Mutations in a minibinder against a putative Se/S carrier protein-like domain

The target, a putative Se/S carrier protein-like domain-containing protein from Clostridiaceae: MSSTTFSIVAFTSTHDAIRSETEIKREGIACRLIPTPPEVSAGCGLALRIAPEDEEAVRQILARCEVAGAYYSLTRDGSERRVERRDC

The starting binder, 67 residues long: PSAFEVYDAFEDPNVSYKEAAEILLKYLKENRKSPEAKRFLRFLRILKKRYPKELLSDEIEEFLKSQ

Backbone model:
């Protein structure tokens, strides 16, 4: 049995998503552009997948860049997916 | 592939960008009229522009030119 959890950051603009990826990688943090999960009802269609342990650092980076994002956890358990909004 | 398989491919840490993009391309070729197709096509264009070396593929380029 294996279960994996990621943090997801969703954006309202493509520009913000791409800039965020650039700034996060500049700080040495791994991230990956993904299609915004279908459970997320709003956004530009781009989101970032990041490790849960990096979420706080990512929040700080994006705050300094003045980029707003909506944060979610995504849990994959076999063929099942759960997406939950993460408020501050 | 289904739309869920496309999402799963990009979300799976064991699937490379290249592998995920190939699954996405196959989805688009088979499901061009689906509800997700417009968003997925836009996503593929953005990925190709952002990661040309990782996603360098004559098949992807030819498909995108035909759209």
């Amino acid at each position: 049995m294996s279960s994996t959890t990621f943090s997801i950051v969703a954006f309202t603009s493509t520009h913000d998503a791409i800039r965020s990826e650039t700034e996060i990688k500049r700080e040495g943090i791994a991230c990956r552009l993904i299609p915004t999960p279908p459970e997320v009802s709003a956004g530009c269609g781009l989101a970032l997948r990041i490790a849960p342990e990096d979420e706080e650092a990512v929040r700080q980076i994006l705050a300094r860049c003045e980029v707003a994002g909506a944060y979610y956890s995504l849990t994959r358990d076999g063929s099942e997916r759960r997406v939950e909004r993460r408020d501050c | 592939p289904s739309a869920f398989e496309v999402y799963d491919a990009f979300e799976d840490p064991n699937v490379s960008y290249k592998e995920a993009a190939e699954i996405l391309l196959k989805y688009l070729k088979e499901n061009r009229k689906s509800p997700e197709a417009k968003r997925f096509l836009r996503f593929l264009r953005i990925l190709k522009k952002r990661y040309p070396k990782e996603l360098l593929s004559d098949e992807i380029e030819e498909f995108l030119k035909s759209q």

The target's site included a helical face (T14, I18, E21, T22, K25), a strand running into a proline-rich loop (R32 to P38), and nearby C44, G45, L46, F6, L74, R49, R76 and R81. The binder's first helix and following loop lay against the prolines and arginines, while its third helix reached across target L46 to the helical face. Nothing here was measured; every structure and effect is a prediction.

In step 1, D8F+A9V yielded a binder predicted to match the starting design, which was retained. Binder F8 rested against target R76, which the aspartate had only grazed. Binder position 9 still hydrogen-bonded to target R32 through its backbone, as any ordinary side chain would allow.

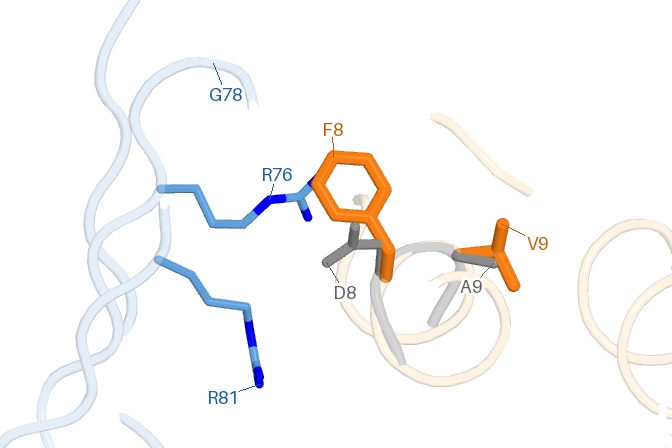
D8F+A9V near target R76, G78 and R81, with old side chains gray, new ones orange and target residues blue. Each close-up shows one of several predicted models, with close polar atoms joined by dashes; the text follows the consensus of the predictions, so the two can differ.

In step 2, the V15E+R39F+R50K variant was, by the model's reckoning, a weaker binder. Binder E15 kept the backbone bond to target R32, and K50 reproduced the arginine's contacts with target I18, E21 and T22. Binder F39 lost touch with target G45, but the contacts did little to single out a cause.

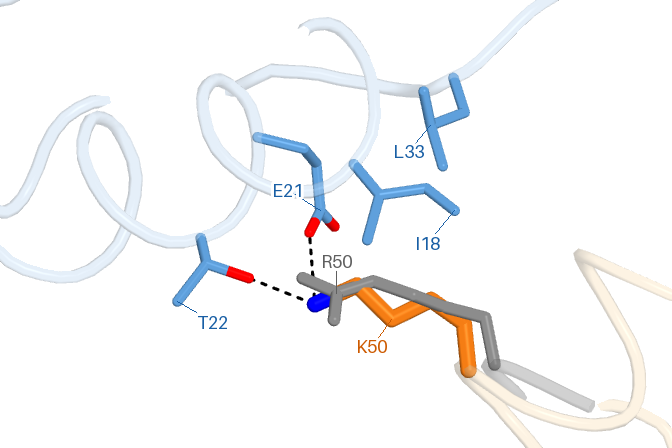
R50K beside target I18, E21, T22 and L33.

In step 3, the F10A+Y51Q variant's predicted affinity decreased. Alanine at binder position 10 still touched target P35 but no longer reached I34. Binder Q51 dropped the tyrosine's hydrogen bonds to target E21 and K25. Losing either ring could have contributed.

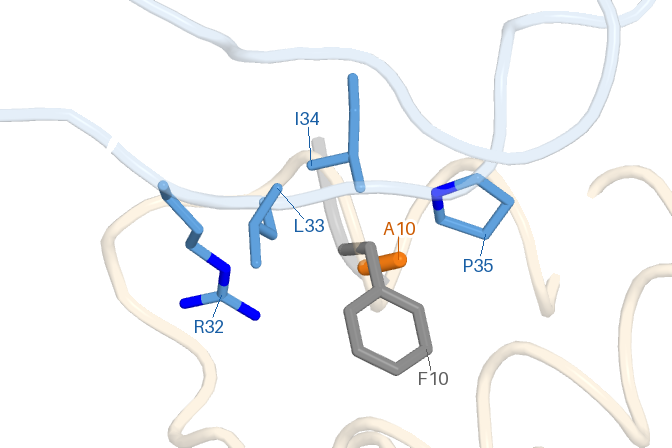
F10A beside target R32, L33, I34 and P35.

In step 4, Y17E+F43Q+L64F gave the target what was modelled as a looser partner. Binder F43 had nestled among target L33, I34, P35 and L46, whereas glutamine touched only P35. That lost nonpolar contact may have outweighed the new salt bridge from binder E17 to target R32. Binder position 64 stayed clear of the interface.

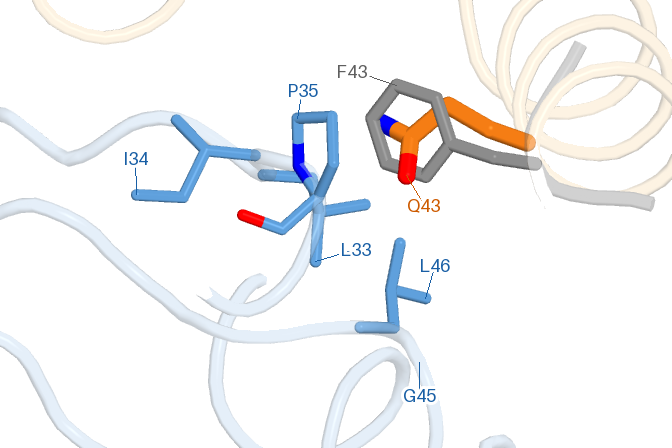
F43Q among target L33, I34, P35, G45 and L46.

In step 5, D12T+R50K+Y51E was expected to weaken contact with the target. Binder T12 exchanged a salt bridge with target R76 for a backbone bond to R49. Binder K50 still paired with target E21 but left I18 and T22. Binder E51 put a negative charge beside that same glutamate, a likely source of repulsion.

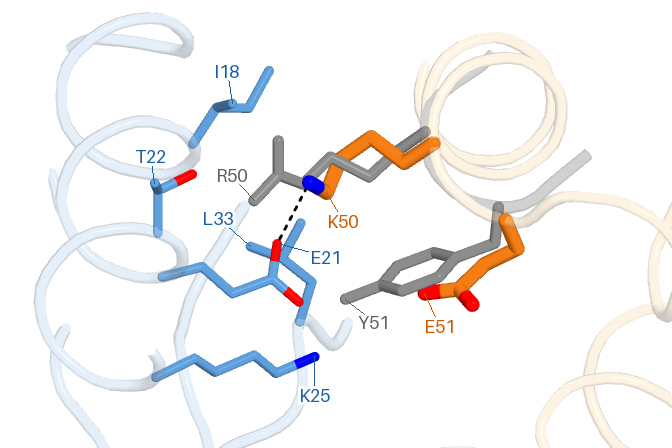
R50K+Y51E facing target I18, E21, T22, K25 and L33.

In step 6, with E11A+Y51L, the computed affinity fell. Binder A11 kept its backbone bond to target R49 but gave up the salt bridge with R81 and contact with L74. Binder L51 could not hydrogen-bond to target E21 or K25, so both mutations removed polar pairings.

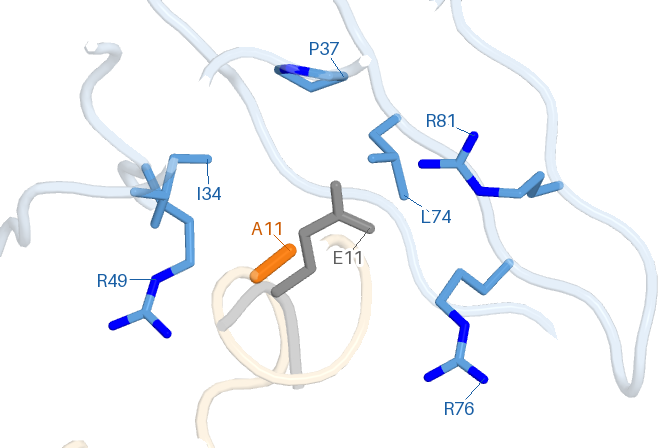
E11A near target R49, L74, R76 and R81.

In step 7, I46D+Y51R yielded a binder predicted to be looser. Binder D46 hydrogen-bonded to target T14 and the G45 backbone, but placed a charge against nonpolar target L46. Binder R51 paired with target E21 while approaching the like charge of K25. Those mismatches may have offset the new bonds, and binder D12 also lost target R76.

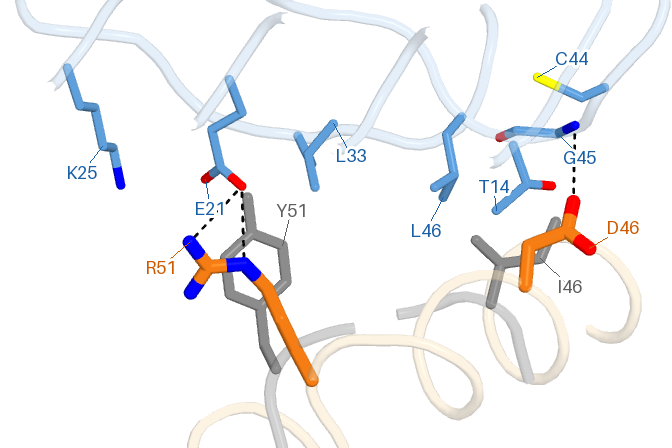
I46D+Y51R near target T14, E21, K25, G45 and L46, with the old binder laid onto the new pose.

In step 8, the Y7L+F43S variant was, by the model's reckoning, a far weaker binder. Binder L7 still covered target P35, P37 and P38 and also reached R81. Binder S43 bonded to the backbone of target G45 but abandoned L33, I34 and L46. Emptying this nonpolar patch was a plausible cause, though the leucine may have contributed.

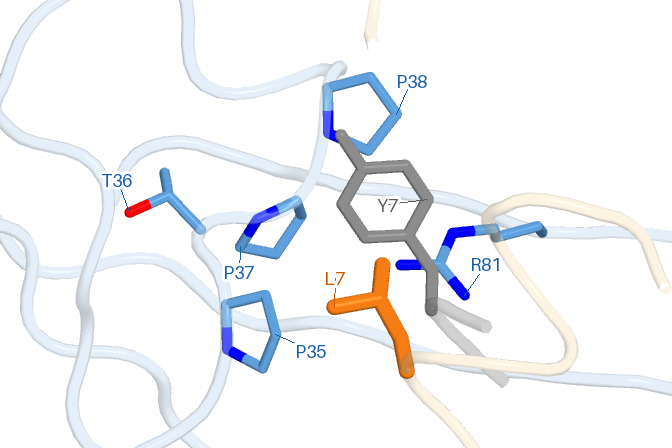
Y7L against target P35, T36, P37, P38 and R81.

In step 9, the F40M+R50H variant's predicted affinity decreased. Binder M40 touched target P35 as the phenylalanine had. Binder H50, shorter than arginine and mostly uncharged, stayed against target I18 but lost the salt bridge with E21 and the hydrogen bond to T22, the likelier explanation.

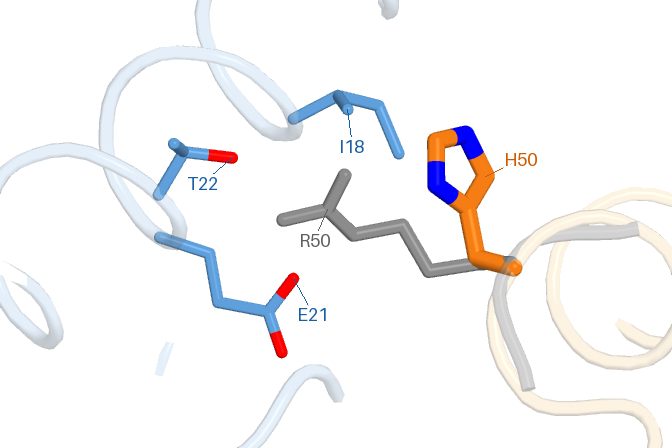
R50H beside target I18, E21 and T22.

In step 10, F4Y+I46V gave the target what was modelled as a tighter partner, and this replaced the starting binder as the best design so far. Binder Y4 kept target P38 and added R81. Binder V46 kept target L46 and added T14, perhaps because a smaller nonpolar side chain let the helix settle differently. Binder D12 meanwhile shifted from target R76 to a backbone bond with R32. Neither mutation was tested alone.

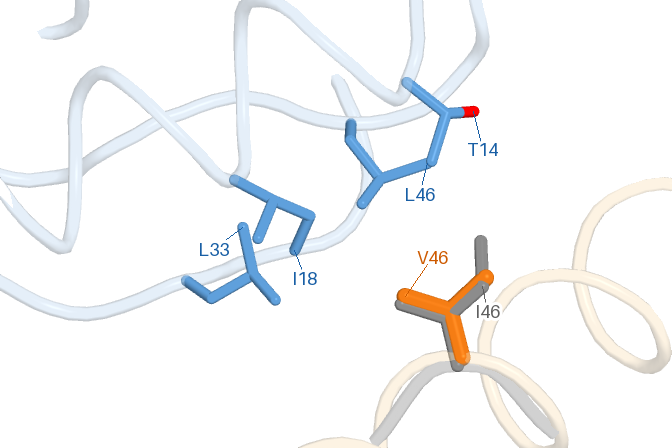
I46V among target T14, I18, L33 and L46.

In step 11, A9L+D12S+R39Y was expected to leave binding about unchanged, and it was not carried forward. Binder Y39 lay against target C44 and G45, where the arginine by then made only glancing contact. Binder L9 lost the backbone bond to target R32, and S12 moved its own from R32 to R49. Gains and losses may have cancelled.

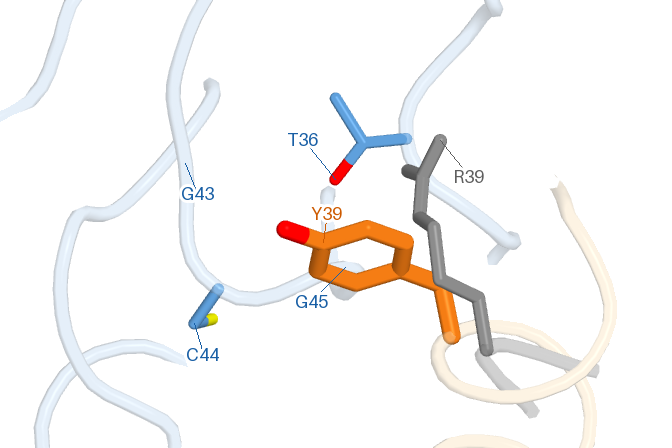
R39Y near target T36, G43, C44 and G45.

In step 12, with S16Q+R39W, the computed affinity fell sharply. Binder Q16 only brushed target R32, like the serine, and W39 found no lasting partner. Binder residues 11 to 13 lost contacts with target F6, R32 and R49, but the mutated residues' own contacts did not explain so large a drop.

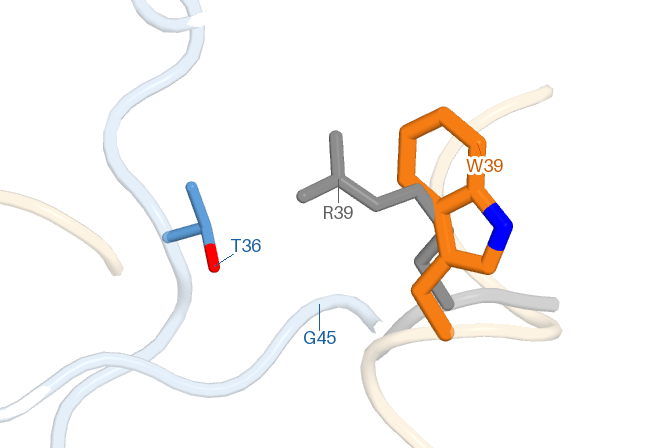
R39W near target T36 and G45.

In step 13, F43Y+R50A yielded a binder predicted to be much looser. Binder Y43 stayed against target I34, P35 and L46 and hydrogen-bonded to the L33 backbone. Binder A50 lost target I18, E21 and T22. That was the more visible damage, although a hydroxyl in the nonpolar patch may also have carried a cost.

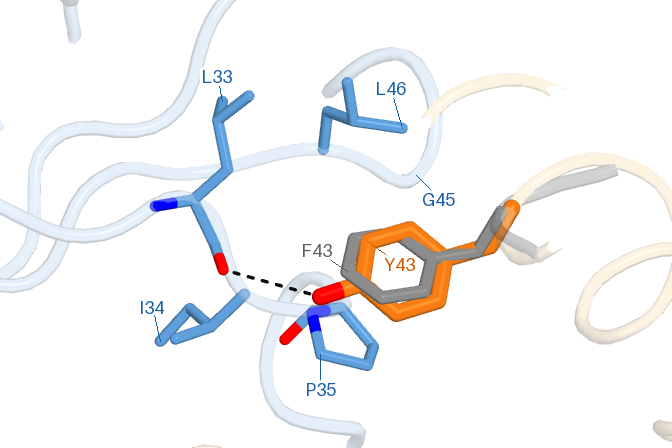
F43Y among target L33, I34, P35, G45 and L46.

In step 14, the Y7L+Y17W+R50F variant was, by the model's reckoning, far weaker than the best design so far. This time binder L7 held only target P38, leaving P35 and P37. Binder W17 leaned on target R32 and L33 without the tyrosine's hydrogen bond, and F50 touched target I18 but could not pair with E21 or T22. Any of these losses could have mattered.

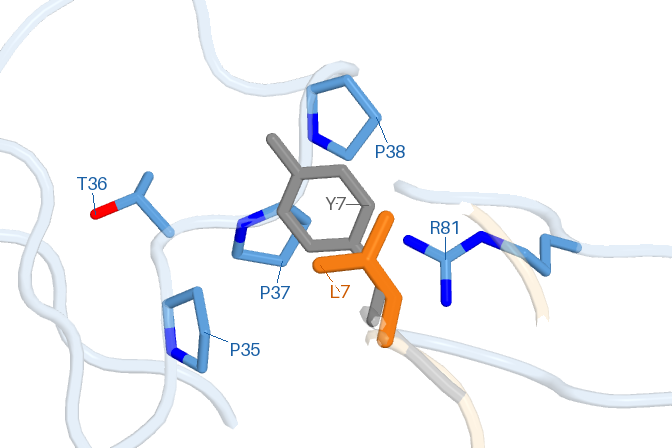
Y7L beside target P35, T36, P37, P38 and R81.

In step 15, the D12Y+R50Y+Y51K variant's predicted affinity decreased. Binder Y12 left target R32 to hydrogen-bond with R76, and Y50 rested on target T14 and I18 without the arginine's polar bonds. Binder K51 took over the salt bridge with target E21 but sat near K25, so moving the positive charge along by one residue appeared to be a poor substitute.

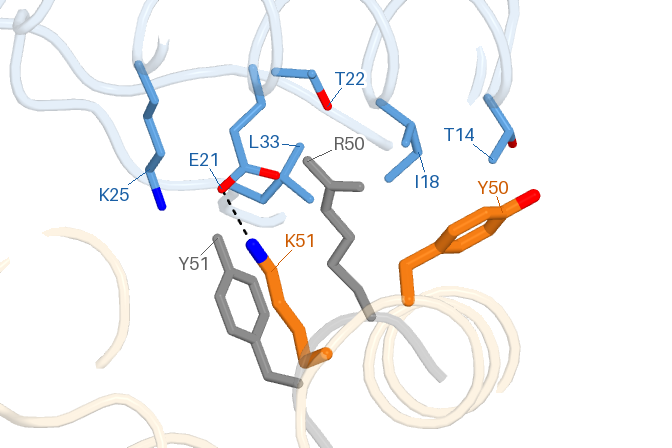
R50Y+Y51K facing target T14, I18, E21, T22 and K25.

In step 16, E11N+V15H+R50K gave the target what was modelled as a much looser partner. Binder N11 lost the salt bridge with target R81 and contact with F6, while K50 kept target E21 and T22 but lost I18. Binder H15 retained its backbone bond to target R32, but those from A9 and D12 disappeared, suggesting a wider loosening around the loop.

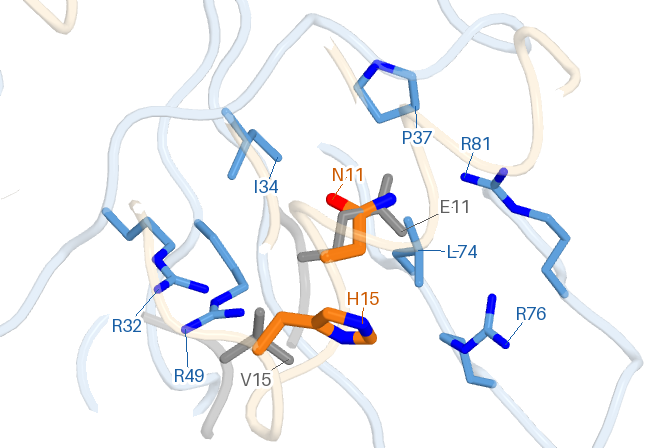
E11N+V15H near target R32, R49, L74, R76 and R81.

In step 17, Y17N+R42H+Y51H was expected to strengthen binding, and it became the best design so far. Binder N17 hydrogen-bonded to target R32, as did the backbone of neighbouring S16, although A9 lost its bond. Binder H42 touched and hydrogen-bonded to target T14, which the arginine had stopped engaging. Binder H51 lost target K25 but kept a hydrogen bond to E21. Compact polar side chains seemed to suit these spots, though their separate effects were unknown.

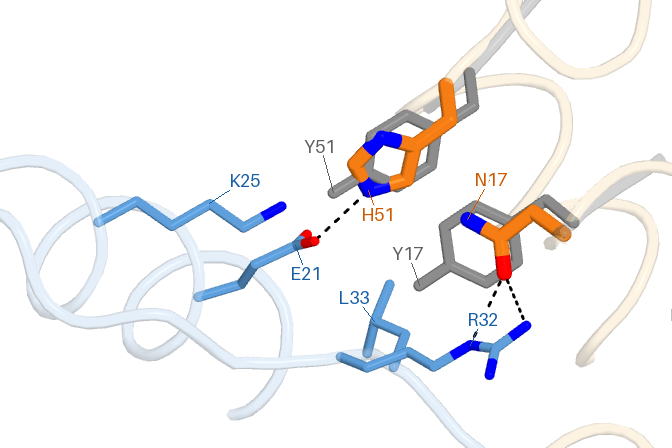
Y17N+Y51H near target E21, K25, R32 and L33.

In step 18, with F10R+A20W+V46M, the computed affinity fell steeply, and the variant was dropped. Binder R10 kept target I34 and P35 and bonded to the L33 backbone, but brought a positive charge close to R32. Binder W20 reached target P35, and M46 traded target I18 for L33. Repulsion and added bulk were plausible causes, and the bond from binder S16 to target R32 also vanished.

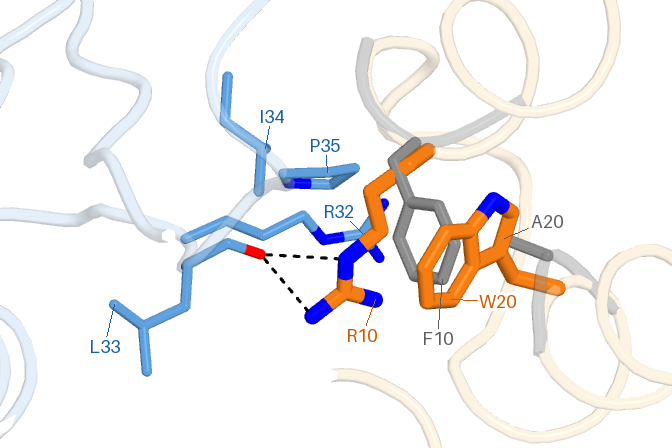
F10R+A20W beside target R32, L33, I34 and P35.

The best design overall carried F4Y+Y17N+R42H+I46V+Y51H. It was predicted to bind far better than the starting design, with a confidently modelled interface.

Its sequence: PSAYEVYDAFEDPNVSNKEAAEILLKYLKENRKSPEAKRFLHFLRVLKKRHPKELLSDEIEEFLKSQ

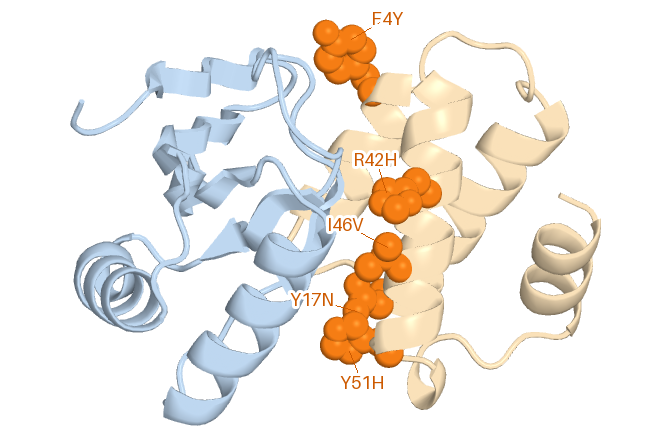
The final complex, with the target pale blue, the binder pale orange and the side chains that differ from the start as orange spheres.

Since mutations always came in groups, the preferences at single positions are inferences. The predictions favored an aromatic core over the target's strand and prolines: binder F43 against target L33, I34, P35 and L46, F10 against I34 and P35, and Y7 along P35, P37 and P38. Every variant that replaced one of these rings was predicted to bind less well. Beside them, the favored design had tyrosine at binder position 4 and a small nonpolar valine at 46.

Around that core, the predictions favored binder R50, which combined contact with target I18, a salt bridge to E21 and a hydrogen bond to T22; even variants with lysine fell short. They also favored binder E11 opposite target R81, backbone bonds from the binder's loop to target R32, and compact hydrogen-bonding side chains at binder positions 17, 42 and 51, facing target R32, T14 and E21. They argued against small or polar replacements for binder F43, either charge at binder position 51 between target E21 and K25, an acid against target L46, and a positive charge at binder position 10 beside target R32.